# Binding a helical face of a Thermotoga rubrerythrin-domain protein

How can a binder cover a hydrophobic patch bordered by charges? Burying nonpolar atoms is favorable, but charged groups stripped of water need new partners. This site, on a rubrerythrin diiron-binding domain-containing protein from Thermotoga, poses that problem with both acidic and basic residues.

Target sequence: MSMFSAKELLNIAVRVEKEGEEFYRKIAERFTQPDIKEFFSYMSRQEAEHARTFEKIGEEVGAKEETYLDMEDTEEYLKSFVEGKFFPSPEVMERYLKEKSVEEAIDFSISVEKETIIFYYEILELLKNEKARSLVKGIIEQEKQHVVKLLRIKGMIT

Starting minibinder, 85 residues: MSPLAKLLKKVKKKAKEWGLSKEEEKELGRFAVITYLSKVDNPDEELDKLSEEELEEVADELLEAADERGGKRFREKRRAREAAQ

Folding the sequences together gives this model.
């Protein structure tokens, strides 16, 4: 029995990406090193573009697409995105970053990127529209590149 | 060796030719690579498309961009070294 339509999951993805845009903007604002600021500003812009892409995918899917969840664990996992926060609020994030190093912000960023990749693979599994699937695959590859880039920067500062 | 690691080696080699200390080479190399990572979505894939000559051009551009970010202090050291020859 379906818990979520494809449209509902895409709307959650838009929210996740908009929260990611704000998250990376706050990191860029917090640190003074020009290269770190430039990198996290770039990440923020990438997340904003992903939000627009998920909005476009939602328009192309159009009417509600029926979705069946086969596993209780998958359903509970997806519920965490609907009910919970992927990212802390801006106020909580600002307090968090006050005492964190660049390395700690990078580690948190990697954790969030991996969680979004897992979630987007779940969306991909449920989508049938080939153009929508291609766009989601492109976003997943960009999120994987985010992890690779964060790991490379971490190696340079430690 | 990944294409990005190859680019970093070229940047470091060029920075050494400027007569910089090892610490300055690392700093300039870091700035250059992070700048590139901030501009290119798929760095290894894009770098794989480049000829050796094009890769040298990218390394030169990154070195200049990184020096600009550092207030041109590395360029001043280069000029002083060249004038002493």
């Amino acid at each position: 029995m379906s818990m979520f339509s494809a449209k509902e999951l895409l709307n959650i993805a838009v929210r996740v990406e908009k929260e990611g845009e704000e998250f990376y903007r706050k990191i860029a604002e917090r640190f003074t090193q020009p290269d770190i600021k430039e990198f996290f500003s770039y990440m923020s812009r990438q997340e904003a573009e992903h939000a627009r892409t998920f909005e476009k995918i939602g328009e192309e899917v159009g009417a509600k697409e029926e979705t069946y969840l086969d596993m209780e664990d998958t359903e509970e996992y997806l519920k965490s995105f609907v009910e919970g926060k992927f990212f802390p609020s801006p106020e909580v994030m600002e307090r968090y970053l006050k005492e964190k190093s660049v390395e700690e912000a990078i580690d948190f960023s990697i954790s969030v990127e991996k969680e979004t990749i897992i979630f987007y693979y779940e969306i991909l599994e449920l989508l049938k529209n080939e153009k929508a699937r291609s766009l989601v695959k492109g976003i997943i590859e960009q999120e994987k590149q985010h992890v690779v880039k964060l790991l490379r920067i971490k190696g340079m500062i430690t | 060796m990944s294409p990005l690691a190859k680019l970093l080696k070229k940047v470091k080699k060029k920075a050494k030719e400027w007569g910089l200390s090892k610490e300055e080479e690392k700093e300039l190399g870091r700035f250059a690579v992070i700048t590139y990572l901030s501009k290119v979505d798929n760095p290894d894939e894009e770098l794989d498309k480049l000829s050796e000559e094009e890769l040298e051009e990218v390394a030169d551009e990154l070195l200049e961009a990184a020096d600009e970010r550092g207030g041109k202090r590395f360029r001043e050291k280069r000029r002083a070294r060249e004038a002493a020859q």

All structures and binding effects here are a computational model's plausible guesses, and none is measured. Each mutant is made from, and compared with, the best design so far, called the incumbent. Substitutions are always in the binder.

## Helix 2 and its flanking contacts

The first mutant combines L to T at position 4, R to K at position 30 and S to H at position 38. L4, in helix 1, rests on target R152. In helix 2, R30 forms a salt bridge with target D35 and touches M156, while S38 lies against target E38. This variant is predicted to lose affinity. The model cannot place it reliably, so its contacts are unknown. Histidine may crowd the space serine occupies, although the substitutions cannot be judged separately.

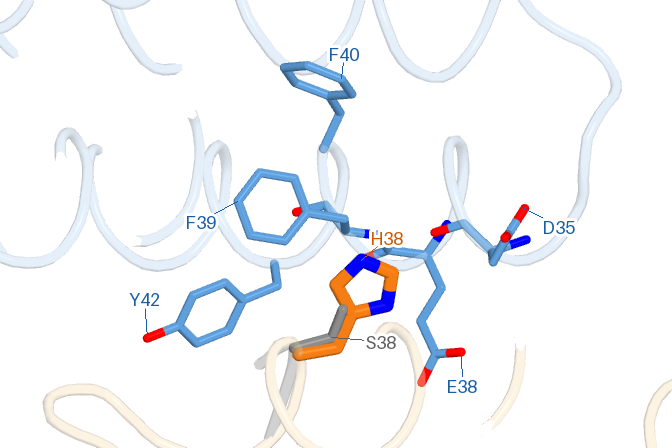
S to H at position 38, overlaid on the incumbent's pose, with the old side chain gray, the new one orange and target residues including E38, F39 and Y42 blue. Here and below, any dashes link polar atoms that lie close in one sampled model; the text follows the consensus of the predictions, so the two can differ.

The next mutant carries only S to N at position 38, replacing the serine beside target E38. The model reports impaired binding. No dependable complex emerges, but the effect belongs to this substitution. Asparagine is also polar, so its greater size or different hydrogen-bonding geometry is the likely difficulty.

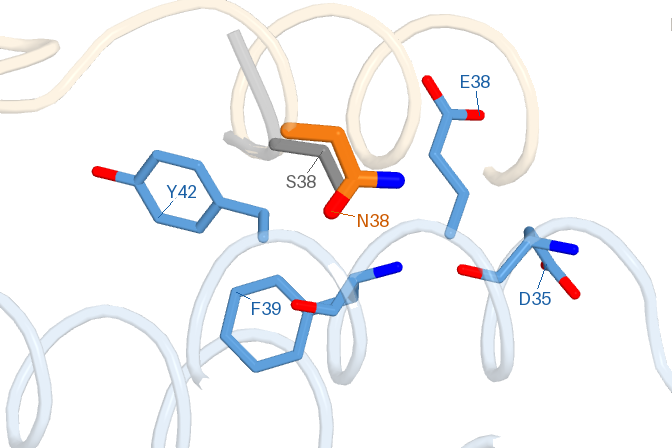
S to N at position 38, overlaid on the incumbent's pose near target D35, E38, F39 and Y42.

Now come L to V at position 37, P to A at position 43 and R to Q at position 69. L37 contacts target K149 and I153, with a backbone hydrogen bond to K149. P43, in helix 3, also meets that lysine, and R69, in helix 4, forms a salt bridge with target E38. The prediction classes this mutant as affinity-reducing. Its placement is uncertain, but smaller side chains could cover less of the lysine's hydrocarbon stem, and glutamine cannot supply arginine's charge.

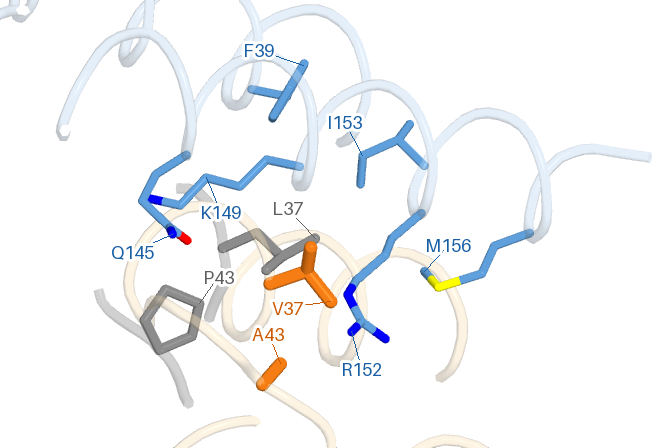
L to V at position 37 and P to A at position 43, with target F39, K149 and I153.

Another mutant joins F to L at position 31, D to R at position 44 and R to V at position 69. F31 leans on target D35, while D44 and R69 form salt bridges with target R152 and E38, respectively. In this model, the combination appears to leave the binder worse at binding. No reliable geometry is available, but putting a positive charge beside target R152 while removing the partner of E38 plausibly hurts.

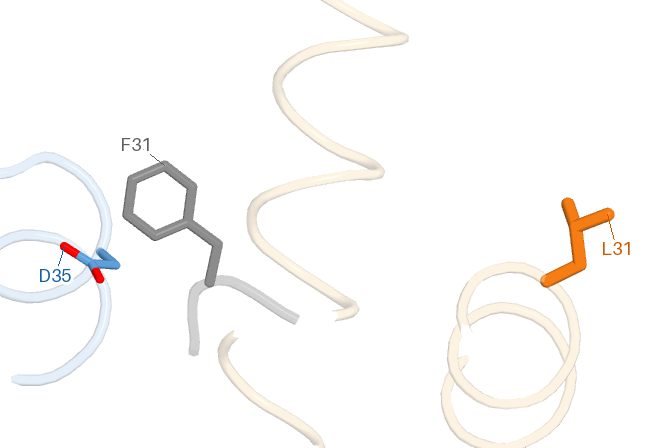
F to L at position 31, overlaid on the incumbent's pose beside target D35.

Next are I to K at position 34, V to N at position 40 and R to N at position 69. I34 sits against target D35 and I153, loop residue V40 makes a backbone hydrogen bond to target K149, and R69 pairs with target E38. The modelled complex is likely looser than the incumbent's. Its arrangement is unresolved. Lysine might reach the aspartate, but burying its charge near isoleucine could cost more than it returns.

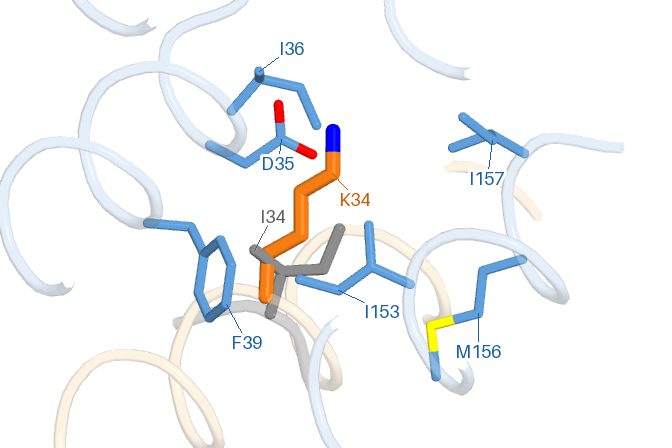
I to K at position 34, overlaid on the incumbent's pose near target D35, F39, I153 and M156.

The following mutant pairs I to V at position 34 with D to N at position 41. I34 touches target D35 and I153. D41, in the loop, hydrogen-bonds to target Y42 and has a backbone hydrogen bond to K149. The variant is expected to lose affinity. The model settles on no clear binding mode. Even conservative substitutions remove something, here a methyl group and a negative charge, and either could matter.

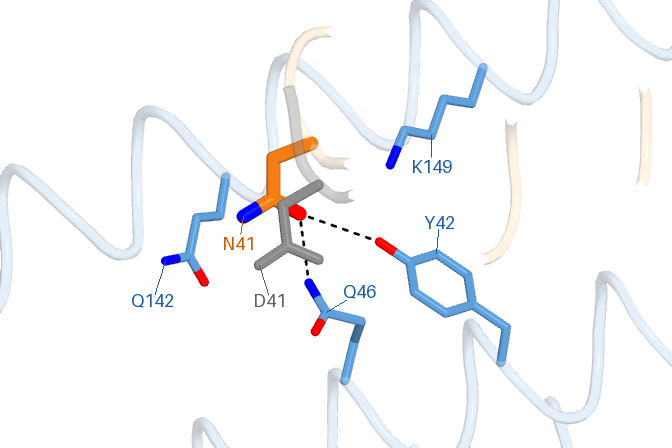
D to N at position 41, with target Y42, Q46, Q142 and K149.

F to V at position 31 and D to A at position 44 replace the ring on target D35 and the carboxylate paired with target R152. The computed result is impaired binding. New contacts cannot be assigned. Alanine introduces no repulsion, so simply losing the salt bridge may be costly, although losing the ring is an equally possible cause.

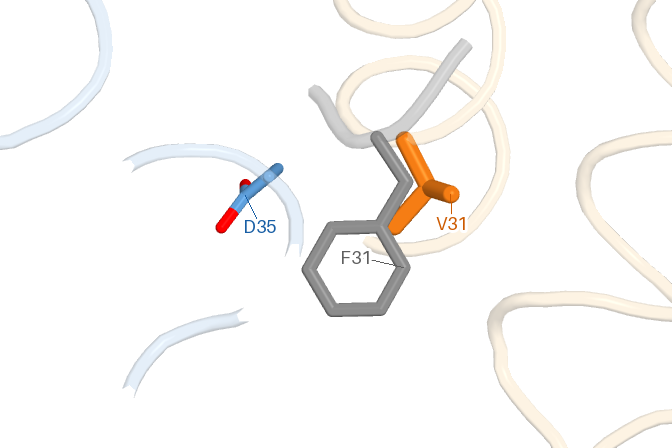
F to V at position 31, overlaid on the incumbent's pose beside target D35.

## Around the target's E38

L to W at position 4 and S to F at position 38 put aromatic rings where the binder touches target R152 and E38, respectively. The model rates this mutant as affinity-reducing. It finds no convincing fit. A ring adds useful surface only where there is room, and binder position 38 may offer little.

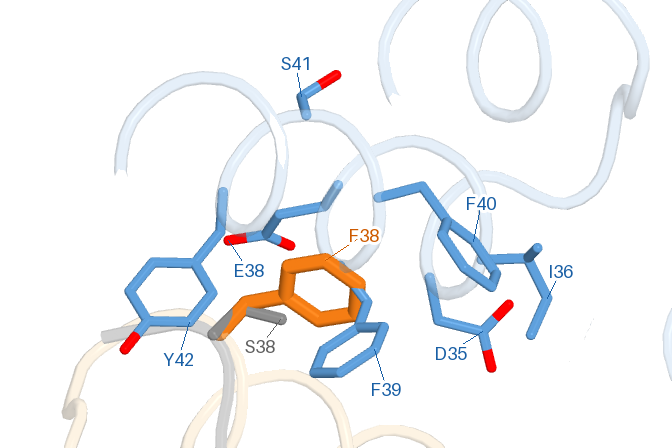
S to F at position 38, overlaid on the incumbent's pose near target D35, E38, F39 and Y42.

S to Y at position 38 comes with R to M at position 69. Both old residues meet target E38, serine by close contact and arginine by a salt bridge. The pair appears to make a poorer binder in the model. Its orientation remains unclear. Tyrosine's hydroxyl probably lies too far from the backbone to replace serine's, and methionine offers the glutamate no countercharge.

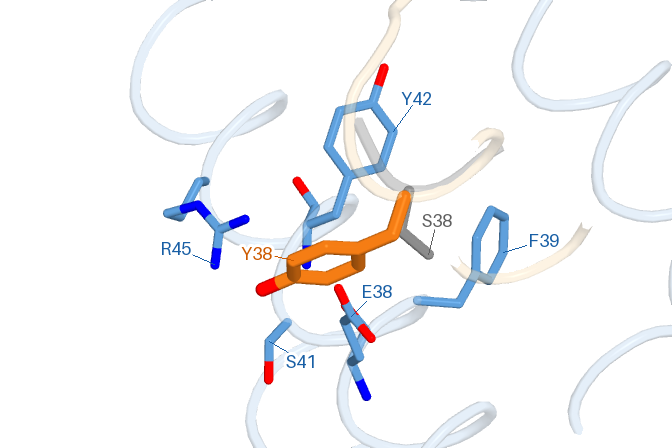
S to Y at position 38, overlaid on the incumbent's pose near target E38, Y42 and R45.

The next mutant has S to R at position 38 and D to F at position 41. S38 adjoins target E38, and D41 hydrogen-bonds to target Y42 and K149. A looser complex than the incumbent's is predicted. There is no trustworthy structure to inspect. Arginine suits the glutamate's charge but may be too large, while phenylalanine's side chain cannot reproduce aspartate's hydrogen bond.

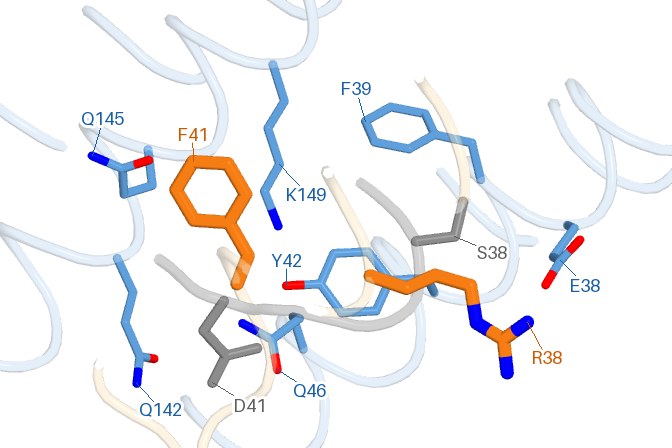
D to F at position 41 and S to R at position 38, overlaid on the incumbent's pose near target E38, Y42, Q46 and K149.

R to K at position 30, L to I at position 37 and R to Q at position 69 follow. R30 engages target D35 and M156, L37 meets target K149 and I153, and R69 pairs with target E38. This variant is predicted to lose affinity, so the starting design remains the incumbent. The mutant's contacts are undetermined. Isoleucine's branching near the backbone may fit the helix less well, or the missing charge at position 69 may be responsible.

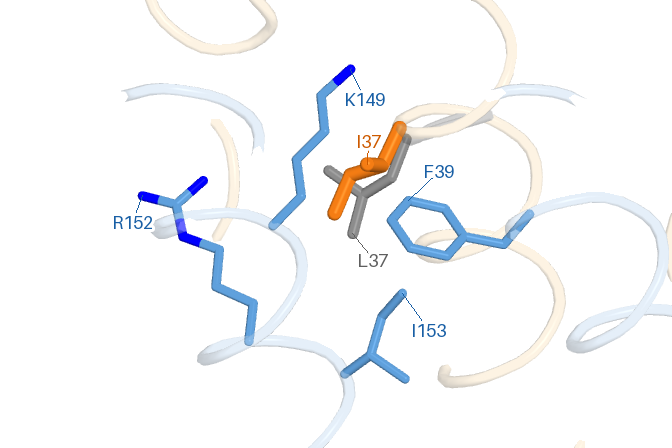
L to I at position 37, overlaid on the incumbent's pose near target F39, K149, R152 and I153.

T to S at position 35 alters a helix 2 residue that only grazes target E38. The model reports improved binding, and this mutant becomes the incumbent. Serine touches E38 just as lightly, and binder L4 loses its contact with target R152, so the contacts do not explain the gain. Removing threonine's methyl group may let the helix settle more comfortably.

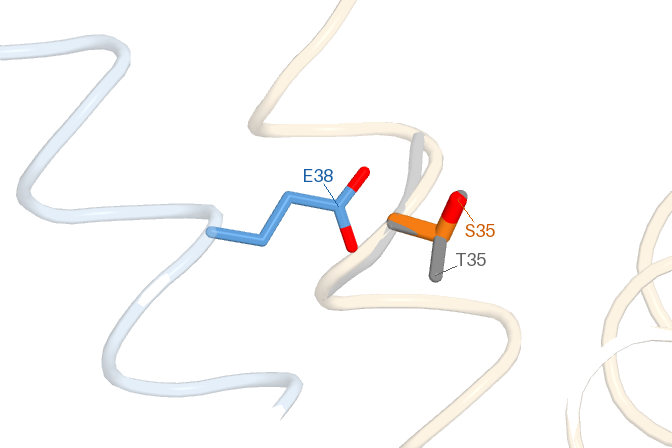
T to S at position 35, beside target E38.

## The rim of the interface

With S35 carried forward, the next mutant adds N to F at position 42 and R to Y at position 73. Loop residue N42 brushes target Q145, and R73, in helix 4, has no lasting target contact. The prediction classes the pair as affinity-enhancing, and both are kept. F42 lies against target E141, Q142 and Q145, and Y73 against target P34. Elsewhere, binder L4 regains target R152, binder F31 reaches target P34, and binder S35 hydrogen-bonds to target E38. The rings probably widen the interface by covering proline and the carbon stems of polar side chains, but neither can take sole credit.

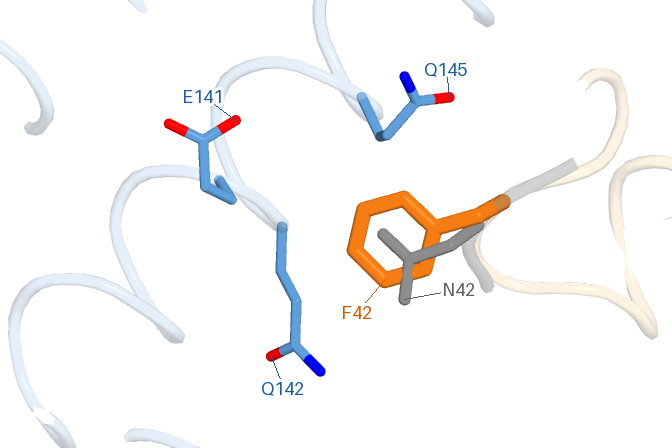
N to F at position 42, with target E141, Q142 and Q145.

S to F at position 2, R to K at position 30 and S to A at position 38 come next. In this incumbent, S2 skims target R152 and R30 rests on target M156. S38 nestles against target E38 and Y42 and hydrogen-bonds to the backbone of target F39. In the model, this mutant appears far worse at binding. It cannot be placed with confidence. Losing the hydroxyl at position 38 is a plausible cause, though it is not isolated here.

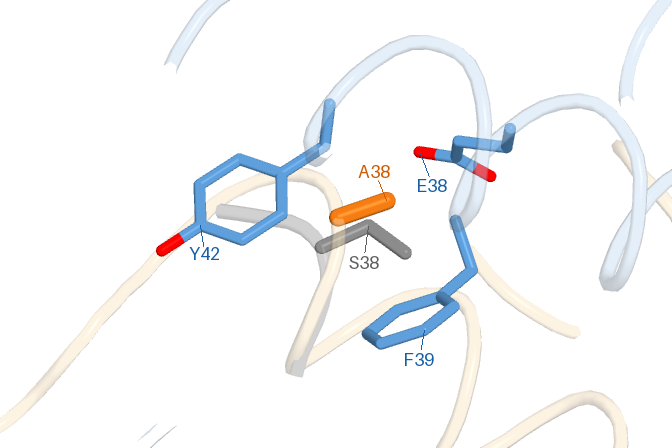
S to A at position 38, overlaid on the incumbent's pose near target E38, F39 and Y42.

The following mutant repeats S to F at position 2 and R to K at position 30, now with L to F at position 20. S2 lightly touches target R152, R30 meets target M156, and loop residue L20 has no persistent target partner. The modelled complex is likely tighter, and all three substitutions enter the incumbent. Neither phenylalanine steadily contacts the target, whereas K30 stays against M156 and adds a hydrogen bond to its backbone. That bond may explain the gain, although indirect effects of the rings remain possible. The comparison also points to A38 as the previous mutant's likely liability.

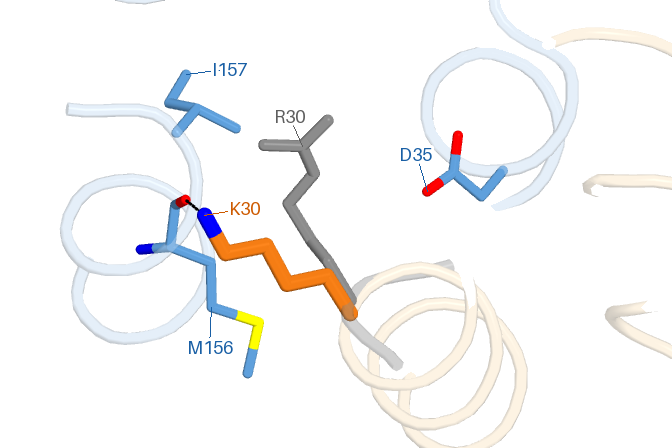
R to K at position 30, with target D35, M156 and I157.

## The end of helix 2

S to A at position 38 now accompanies D to V at position 67. S38 contacts target E38 and Y42 and bonds to the F39 backbone, while D67, in helix 4, makes no regular target contact. The variant is predicted to lose a great deal of affinity. Alanine still fits against target E38, F39 and Y42, but serine's hydrogen bond is gone, as is the backbone bond from binder D41 to target K149. Small size alone therefore seems insufficient, although V67 could contribute to the loss.

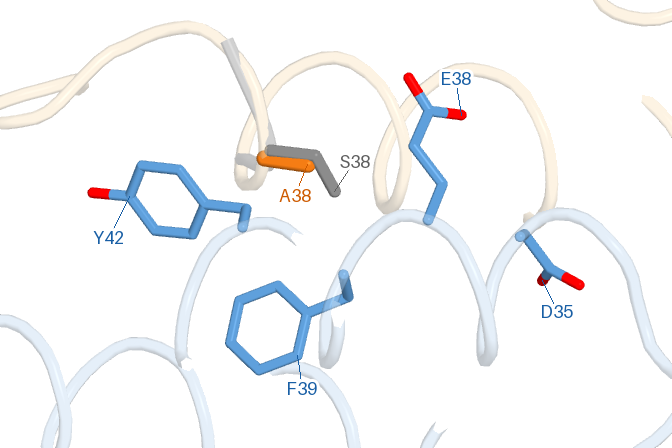
S to A at position 38, with target D35, E38, F39 and Y42.

K to S at position 39 replaces a binder lysine in only glancing contact with target E38. The model reports greatly impaired binding. It yields no reliable complex, and so faint a contact does not explain the loss. Lysine may provide longer-range attraction to the acidic patch, or support the helix better than serine.

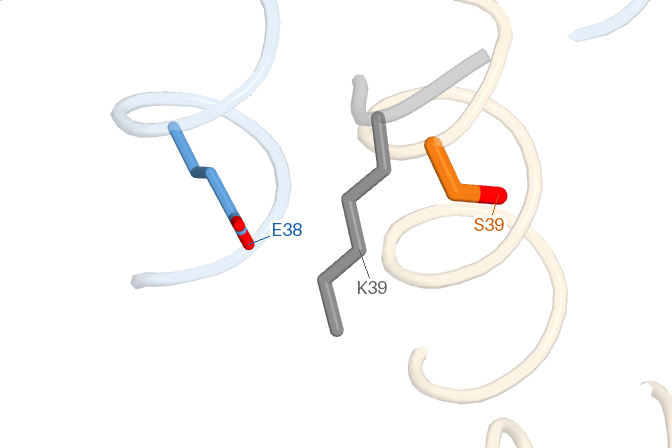
K to S at position 39, overlaid on the incumbent's pose beside target E38.

## The whole interface

The best design overall carries F2, F20, K30, S35, F42 and Y73. It is predicted to bind far better than the starting design, with a confidently modelled interface.

Final sequence: MFPLAKLLKKVKKKAKEWGFSKEEEKELGKFAVISYLSKVDFPDEELDKLSEEELEEVADELLEAADERGGKYFREKRRAREAAQ

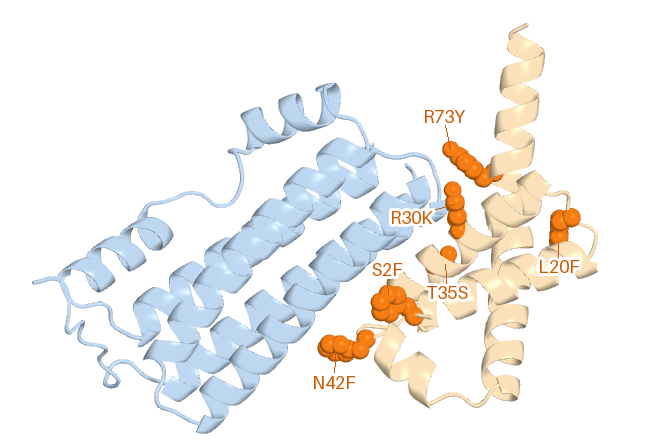
The final complex, with the target pale blue, the binder pale orange and side chains that differ from the start as orange spheres.

The predictions favor a hydrophobic center on helix 2, with binder V33, I34 and L37 together covering target F39, I153, M156 and the stem of K149. Binder L4 and P43 extend that cover over target R152 and K149. At the rim, aromatic rings appear suitable: F31 and Y73 near target P34, and F42 against target E141, Q142 and Q145.

The favored polar arrangement pairs binder R69 and S35 with target E38, binder D44 with target R152, and binder D41 with target Y42 and Q46. Binder K30 reaches the backbone of target M156, while binder positions 37, 40 and 41 hold target K149 through backbone hydrogen bonds.

The predictions disfavor combinations that trim the hydrophobic center or remove salt bridges, and they favor keeping binder K39 despite its faint contact. Most consistently, they favor a small hydroxyl-bearing serine at binder position 38, where both added bulk and loss of the hydroxyl are best avoided.